The starting design was an 80-residue helical minibinder against thioredoxin from Wallemia mellicola.

Target sequence: MTEIVHVKDLEQFKTLVGSSKPTIVKAEAEWCGPCKMIAPIVKKLADATPQVQFISFDVDEASDIAEALSIRSMPTFFLYKSGEKIDQFSGATPPQVQAFVKKAAELVQ

Starting binder sequence: SRRRLRRLFYRIKGLSRRLKEKYGKEAPVFYEVMDEIFAEMERKIESGELSEEEEREYREFLRDYYEVNRPYIEEVLREQ

Predicted structure:
């Protein structure tokens, strides 16, 4: 069972994405219907992909992270490895979400 | 209002089946989860045991489903 770590501050965020383990970051908000709809899918993908770290943050809760990442729409997904942003996309379209997780898994040695 | 929800539900479920036919291999987890959610929704709609709040929640979910999948729905409908 893979936990999705809910991050509230920028320093914790920086530490987690610094991992050599590929990291998927989900930016979300409580007012975001699509964020809520896709959440159980992301949870199932995380459970099925233990080699990838999954973290999330709420843009209203962690506004410093949201500002640092220039969040403009929700949900937005980021892929990190060893502190570097590899890719991002905004939206929740099913092929894009699943392809993003596959891309992250392919970065694992 | 329940009749309108029922029509919306079966429209979205039908679209989801067509999306699954085209994109199911690319998004198997999504359609597995959606099948489970739609099965529960269908059971509640057909039983008639829906609160006003649940009816609103289902309608919002189905609307969000359409918006999230809009580019792929438009692609599928264009192929008719």
């Amino acid at each position: 069972m893979t936990e999705i770590v809910h991050v509230k501050d920028l320093e914790q965020f920086k530490t987690l994405v610094g991992s050599s383990k590929p990291t998927i970051v989900k930016a979300e908000a409580e007012w975001c219907g699509p964020c809520k709809m896709i959440a159980p899918i992301v949870k199932k993908l995380a459970d099925a992909t233990p080699q990838v770290q999954f973290i999330s943050f709420d843009v209203d809760e962690a506004s410093d992270i949201a500002e640092a990442l220039s969040i403009r729409s929700m949900p937005t997904f980021f892929l990190y490895k060893s502190g570097e942003k590899i890719d991002q996309f905004s939206g929740a379209t099913p092929p894009q979400v699943q392809a993003f997780v596959k891309k992250a898994a392919e970065l694992v040695q | 209002s329940r009749r309108r929800l029922r029509r919306l539900f079966y429209r979205i479920k039908g679209l989801s089946r067509r999306l699954k036919e085209k994109y199911g291999k690319e998004a198997p987890v999504f359609y597995e989860v959606m099948d489970e959610i739609f099965a529960e929704m269908e059971r509640k709609i057909e039983s008639g045991e829906l609160s006003e709040e649940e009816e609103r929640e289902y309608r919002e979910f189905l609307r969000d489903y359409y918006e999230v999948n809009r580019p792929y729905i438009e692609e599928v409908l264009r192929e008719q």

All structures and binding changes described here came from computational prediction rather than experiment.

Binder helix 2 laid V29, F30, V33 and M34 across a largely hydrophobic target surface comprising M37, I38, P40, I41, L45 and P94, while its E32 and E36 formed salt bridges with target K44. The backbone at binder V29 and F30 hydrogen-bonded to target Q98. Binder helix 3 covered target G33, P34, M37 and A92 to P95, and binder Y23 and A27 also reached target P95.

## Step 1

The F30I+M34W+F61L variant showed sharply reduced predicted binding and could not be placed reliably. Binder F30 had rested on target I38, I41 and P94, and M34 and F61 on target M37. All three replacements were hydrophobic, so shape may have been the problem.

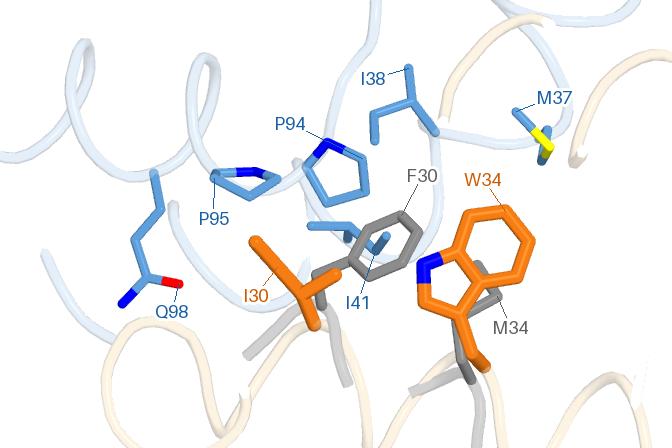
F30I and M34W near target M37, I38, I41 and P94, with old side chains gray, new ones orange and target residues blue. Here and below, any dashes link polar atoms that lie close in one sampled model; the discussion ignores those that don't recur across predictions.

## Step 2

With A27V+E32S+Y72F, the binder was predicted to bind much more loosely, in no dependable orientation. Loop residue A27 had touched target P94, P95 and Q98, and Y72 target T93 and P95. Serine could not replace the E32 salt bridge to target K44, one possible cost.

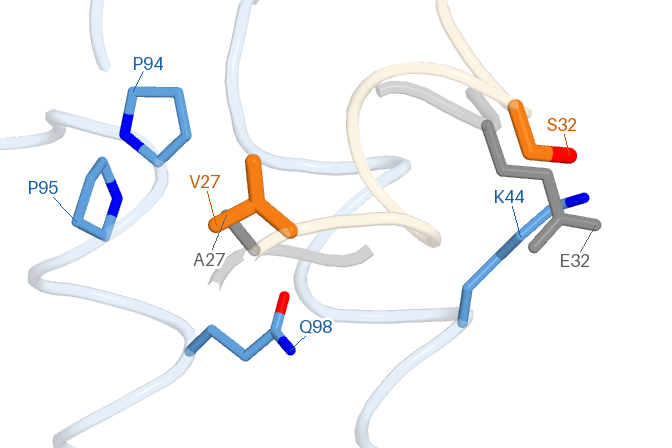
A27V and E32S with target K44, P94, P95 and Q98.

## Step 3

Given D64S+N69F, the model expected greatly diminished binding and left the placement uncertain. In helix 3, D64 had lain against target G33 and N69 against target P94. A phenyl ring may have fitted poorly where the smaller, polar asparagine sat.

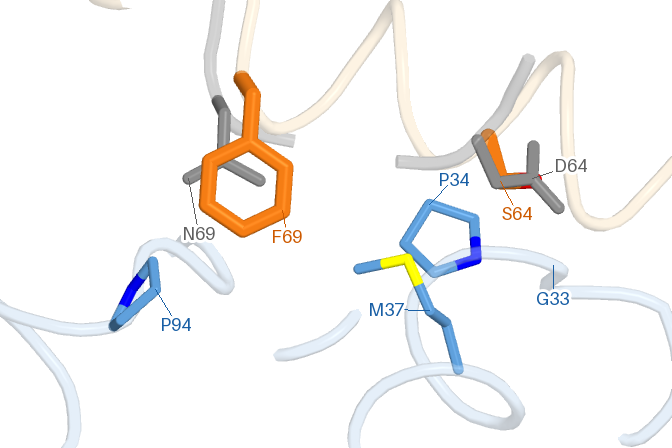
D64S and N69F with target G33, P34, M37 and P94.

## Step 4

The F30I+Y65E variant showed far weaker predicted binding, without a credible complex. It removed two rings, F30 from target I38, I41 and P94 and Y65 from target M37. Either a shorter, branched side chain or a charge beside methionine could have loosened that packing.

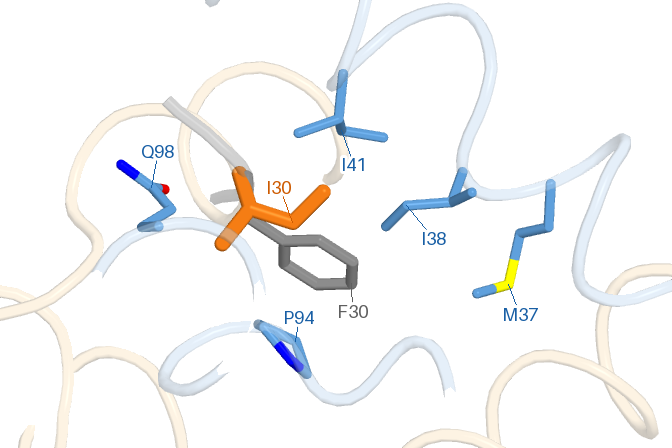
F30I, overlaid on the earlier design's pose, with target I38, I41 and P94.

## Step 5

Once Y23F+D64L was introduced, predicted binding was looser. Binder L64 extended from target G33 to P34 and M37, but F23 in helix 1, lacking the hydroxyl, lost steady contact with target P95. The wider hydrophobic contact at 64 was thus insufficient in this pairing.

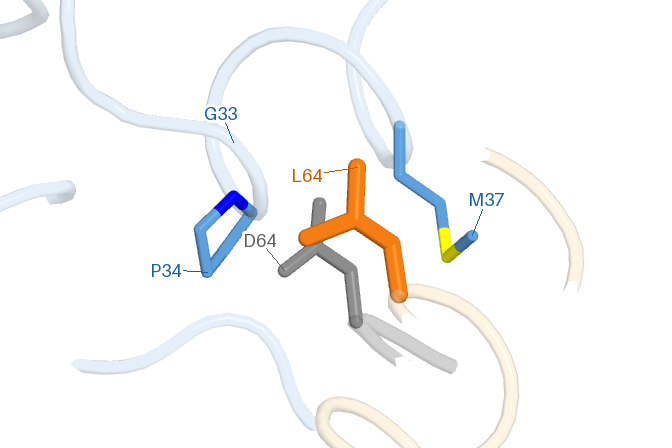
D64L with target G33, P34 and M37.

## Step 6

Given E26I+P28N+D64H, the model expected diminished binding and offered no trustworthy arrangement. Binder E26 had only grazed target P95 and Q98, and P28 only Q98, while D64 had met target G33. These sparse contacts did not explain the decline.

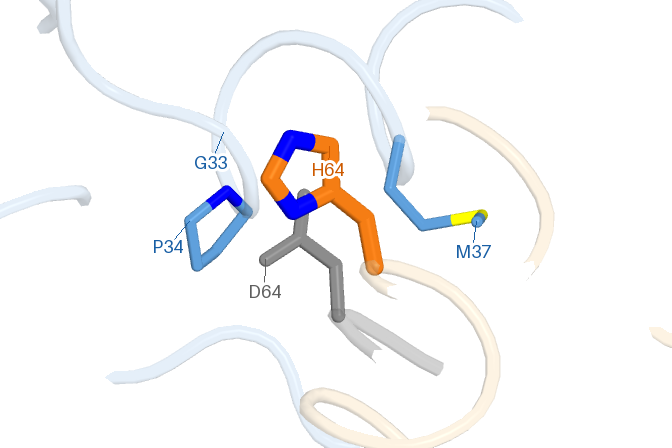
D64H with target G33, P34 and M37.

## Step 7

The P28N+V29T+N69F variant showed much lower predicted binding and an unresolved position. V29 had packed against target K44, L45 and Q98, where threonine's hydroxyl may have been less suitable than a methyl. The other two replacements had each appeared in a weaker variant, though never alone.

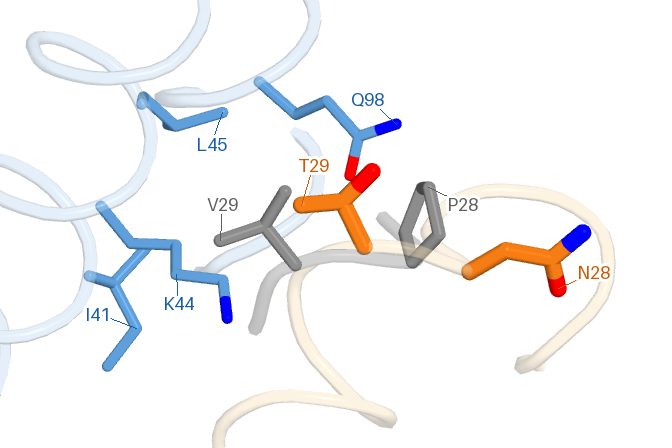
V29T and P28N with target I41, K44, L45 and Q98.

## Step 8

With V29G+V33W, the binder was expected to hold far more loosely and could not be positioned with confidence. Glycine removed the side chain facing target K44 and L45 and tends to destabilize helices. Tryptophan may have crowded target P40 and I41, where V33 had fitted.

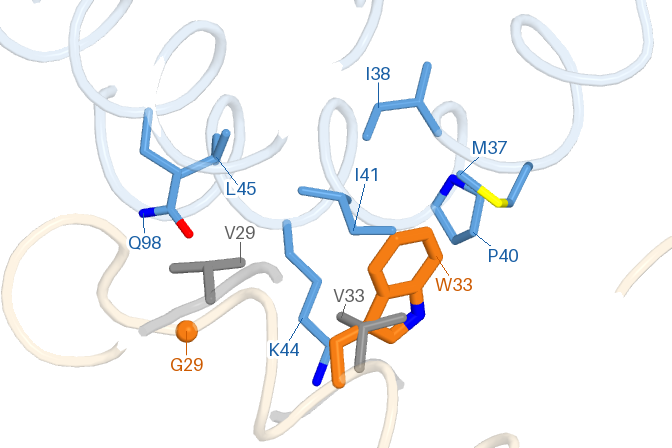
V33W and V29G, overlaid on the earlier design's pose, with target P40, I41, K44 and L45.

## Step 9

Given E26S+V33S, the model expected greatly diminished binding, with no reliable placement. Binder E26 had been peripheral, whereas V33 had covered target P40 and I41, a nonpolar surface that serine probably suited poorly. The starting design remained the best design so far.

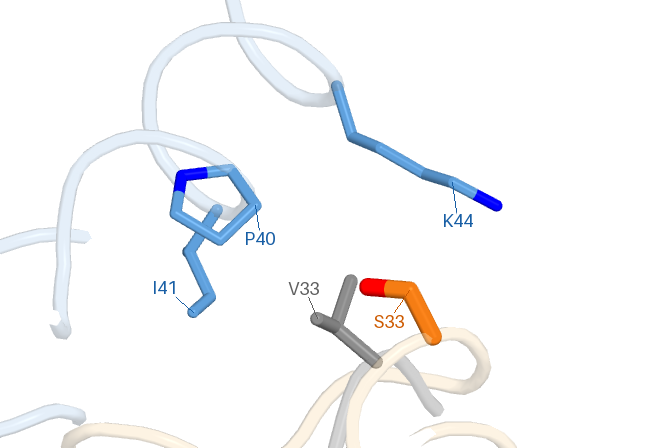
V33S, overlaid on the earlier design's pose, with target P40, I41 and K44.

## Step 10

The F61R+Y72L variant showed improved predicted binding and became the best design so far. R61 only brushed target M37, which F61 had packed against, and binder D64 gained contact there. L72 kept target P95 but lost T93. These contacts did not readily explain the gain, although helix 3 may have settled differently without the two rings.

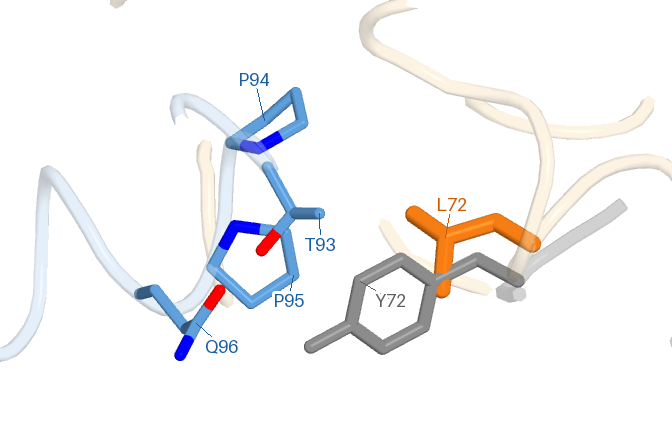
Y72L with target T93, P94, P95 and Q96.

## Step 11

Once A27Y+V29I+M34Y was added, the binder was predicted to bind more tightly, and all three were carried forward. Y27 met the same target P94, P95 and Q98 as alanine, but with a ring, which generally packs well against proline. Y34 reached target I41 as well as M37.

I29 kept only target K44, giving up L45 and the contact and backbone hydrogen bond with Q98. Binder E26 gained a backbone bond to that glutamine, and binder F30 shifted from target M37 and I38 toward L45 and V97. Broader aromatic packing plausibly contributed, but no replacement was isolated.

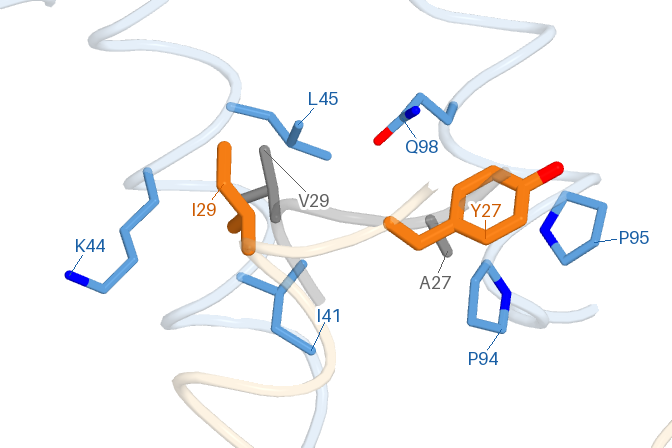
V29I and A27Y with target K44, L45, P94, P95 and Q98.

## Step 12

Given F30W+D64A, the model expected diminished binding, and the step 11 design was retained. W30 left target L45 but added A92, T93 and Q98, hydrogen-bonding to the last, and A64 added target M37. Elsewhere, binder E26 lost its bond to target Q98, Y31 left target P94 and Y65 left target M37. The local gains may have come at the neighbors' expense.

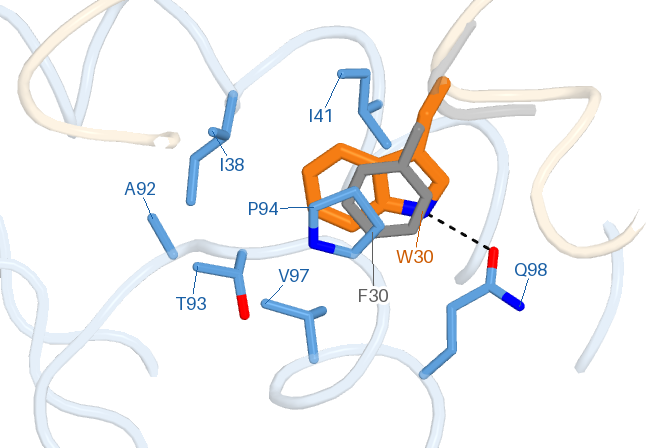
F30W with target I41, A92, T93, P94, V97 and Q98.

## Step 13

The R61L+V68K variant showed greatly reduced predicted binding. L61 packed against target G33 and M37, but K68 kept only target P34 of valine's two partners, losing A92. Binder D64 also left target G33, and binder P71 left target T93. A long, charged side chain at 68 may have unsettled helix 3 on this nonpolar patch.

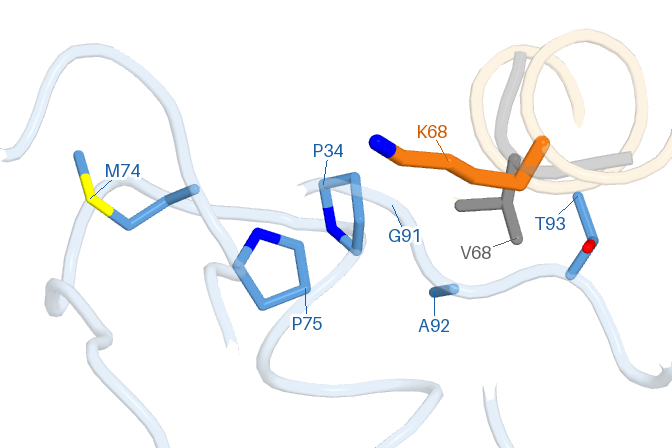
V68K with target P34, M74, P75 and A92.

## Step 14

With F30V+R61F+Y65K, predicted binding was much looser and the orientation uncertain. Valine probably could not span target I41, L45, P94 and V97 as F30 had. Lysine put a charge where Y65 had covered target M37, and F61 reversed part of step 10, so the cause could not be singled out.

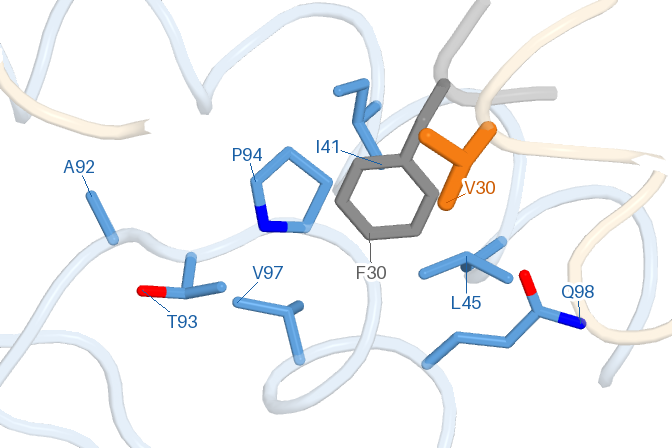
F30V with target I41, L45, P94 and V97.

## Step 15

Given P28A+F30W+D64A, the model expected improved binding, and this became the best design so far. W30 exchanged target L45 for Q98 while keeping I41, P94 and V97. A64 added target M37 to G33 and P34. Binder E67 gained target P34, and binder V68 gained target M37 and I38.

The variant differed from step 12 only by P28A, which therefore accounted for the reversal, although neither proline nor alanine touched the target steadily. Removing proline's constraint at the start of helix 2 may have let the tryptophan settle without displacing the E26 hydrogen bond or the Y65 contact.

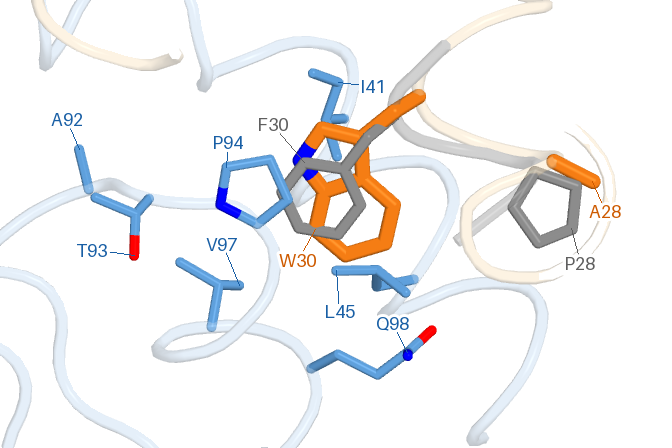
F30W and P28A with target I41, P94, V97 and Q98.

## Step 16

The Y27A+I29V+W30F variant showed far weaker predicted binding and was not kept. Restored to their starting identities, A27 no longer held target P94, P95 or Q98, and F30 lost target V97, while V29 still met target K44. This suggested that the two large rings mattered more than the extra carbon at 29.

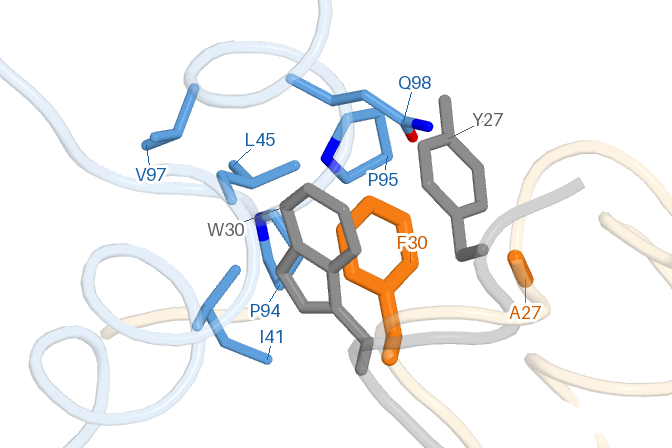
W30F and Y27A with target I41, P94, P95, V97 and Q98.

## Overall result

The best design overall came from step 15 and carried A27Y+P28A+V29I+F30W+M34Y+F61R+D64A+Y72L. Its interface was confidently modelled, and its predicted binding far exceeded that of the start.

Final binder sequence: SRRRLRRLFYRIKGLSRRLKEKYGKEYAIWYEVYDEIFAEMERKIESGELSEEEEREYRERLRAYYEVNRPLIEEVLREQ

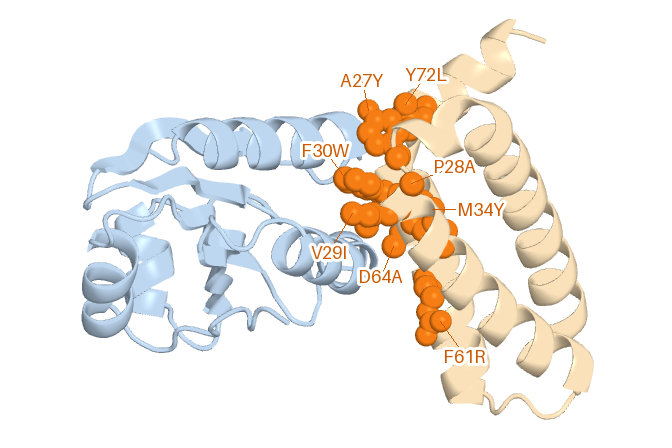
The final complex, with the target pale blue, the binder pale orange and side chains differing from the start as orange spheres.

The predictions favored aromatic side chains at binder 27, over target P94, P95 and Q98; at 30, against target I41, P94 and V97; and at 34, where tyrosine covered target M37 and I41. Tryptophan at 30 was favored in company with alanines at 28 and 64. Compact nonpolar residues suited binder 33, on target P40 and I41, and 64 and 68, around target P34 and M37. Binder I29 and E32 flanked target K44, the glutamate supplying a salt bridge, while R61 and L72 lay at the ends of the helix 3 contact.

The predictions disfavored isoleucine or valine at binder 30, glycine or threonine at 29, serine at 32, serine or tryptophan at 33, charges at 65 or 68, and phenylalanine at 69. Each was tried only alongside other replacements, so these remained tendencies rather than individual effects.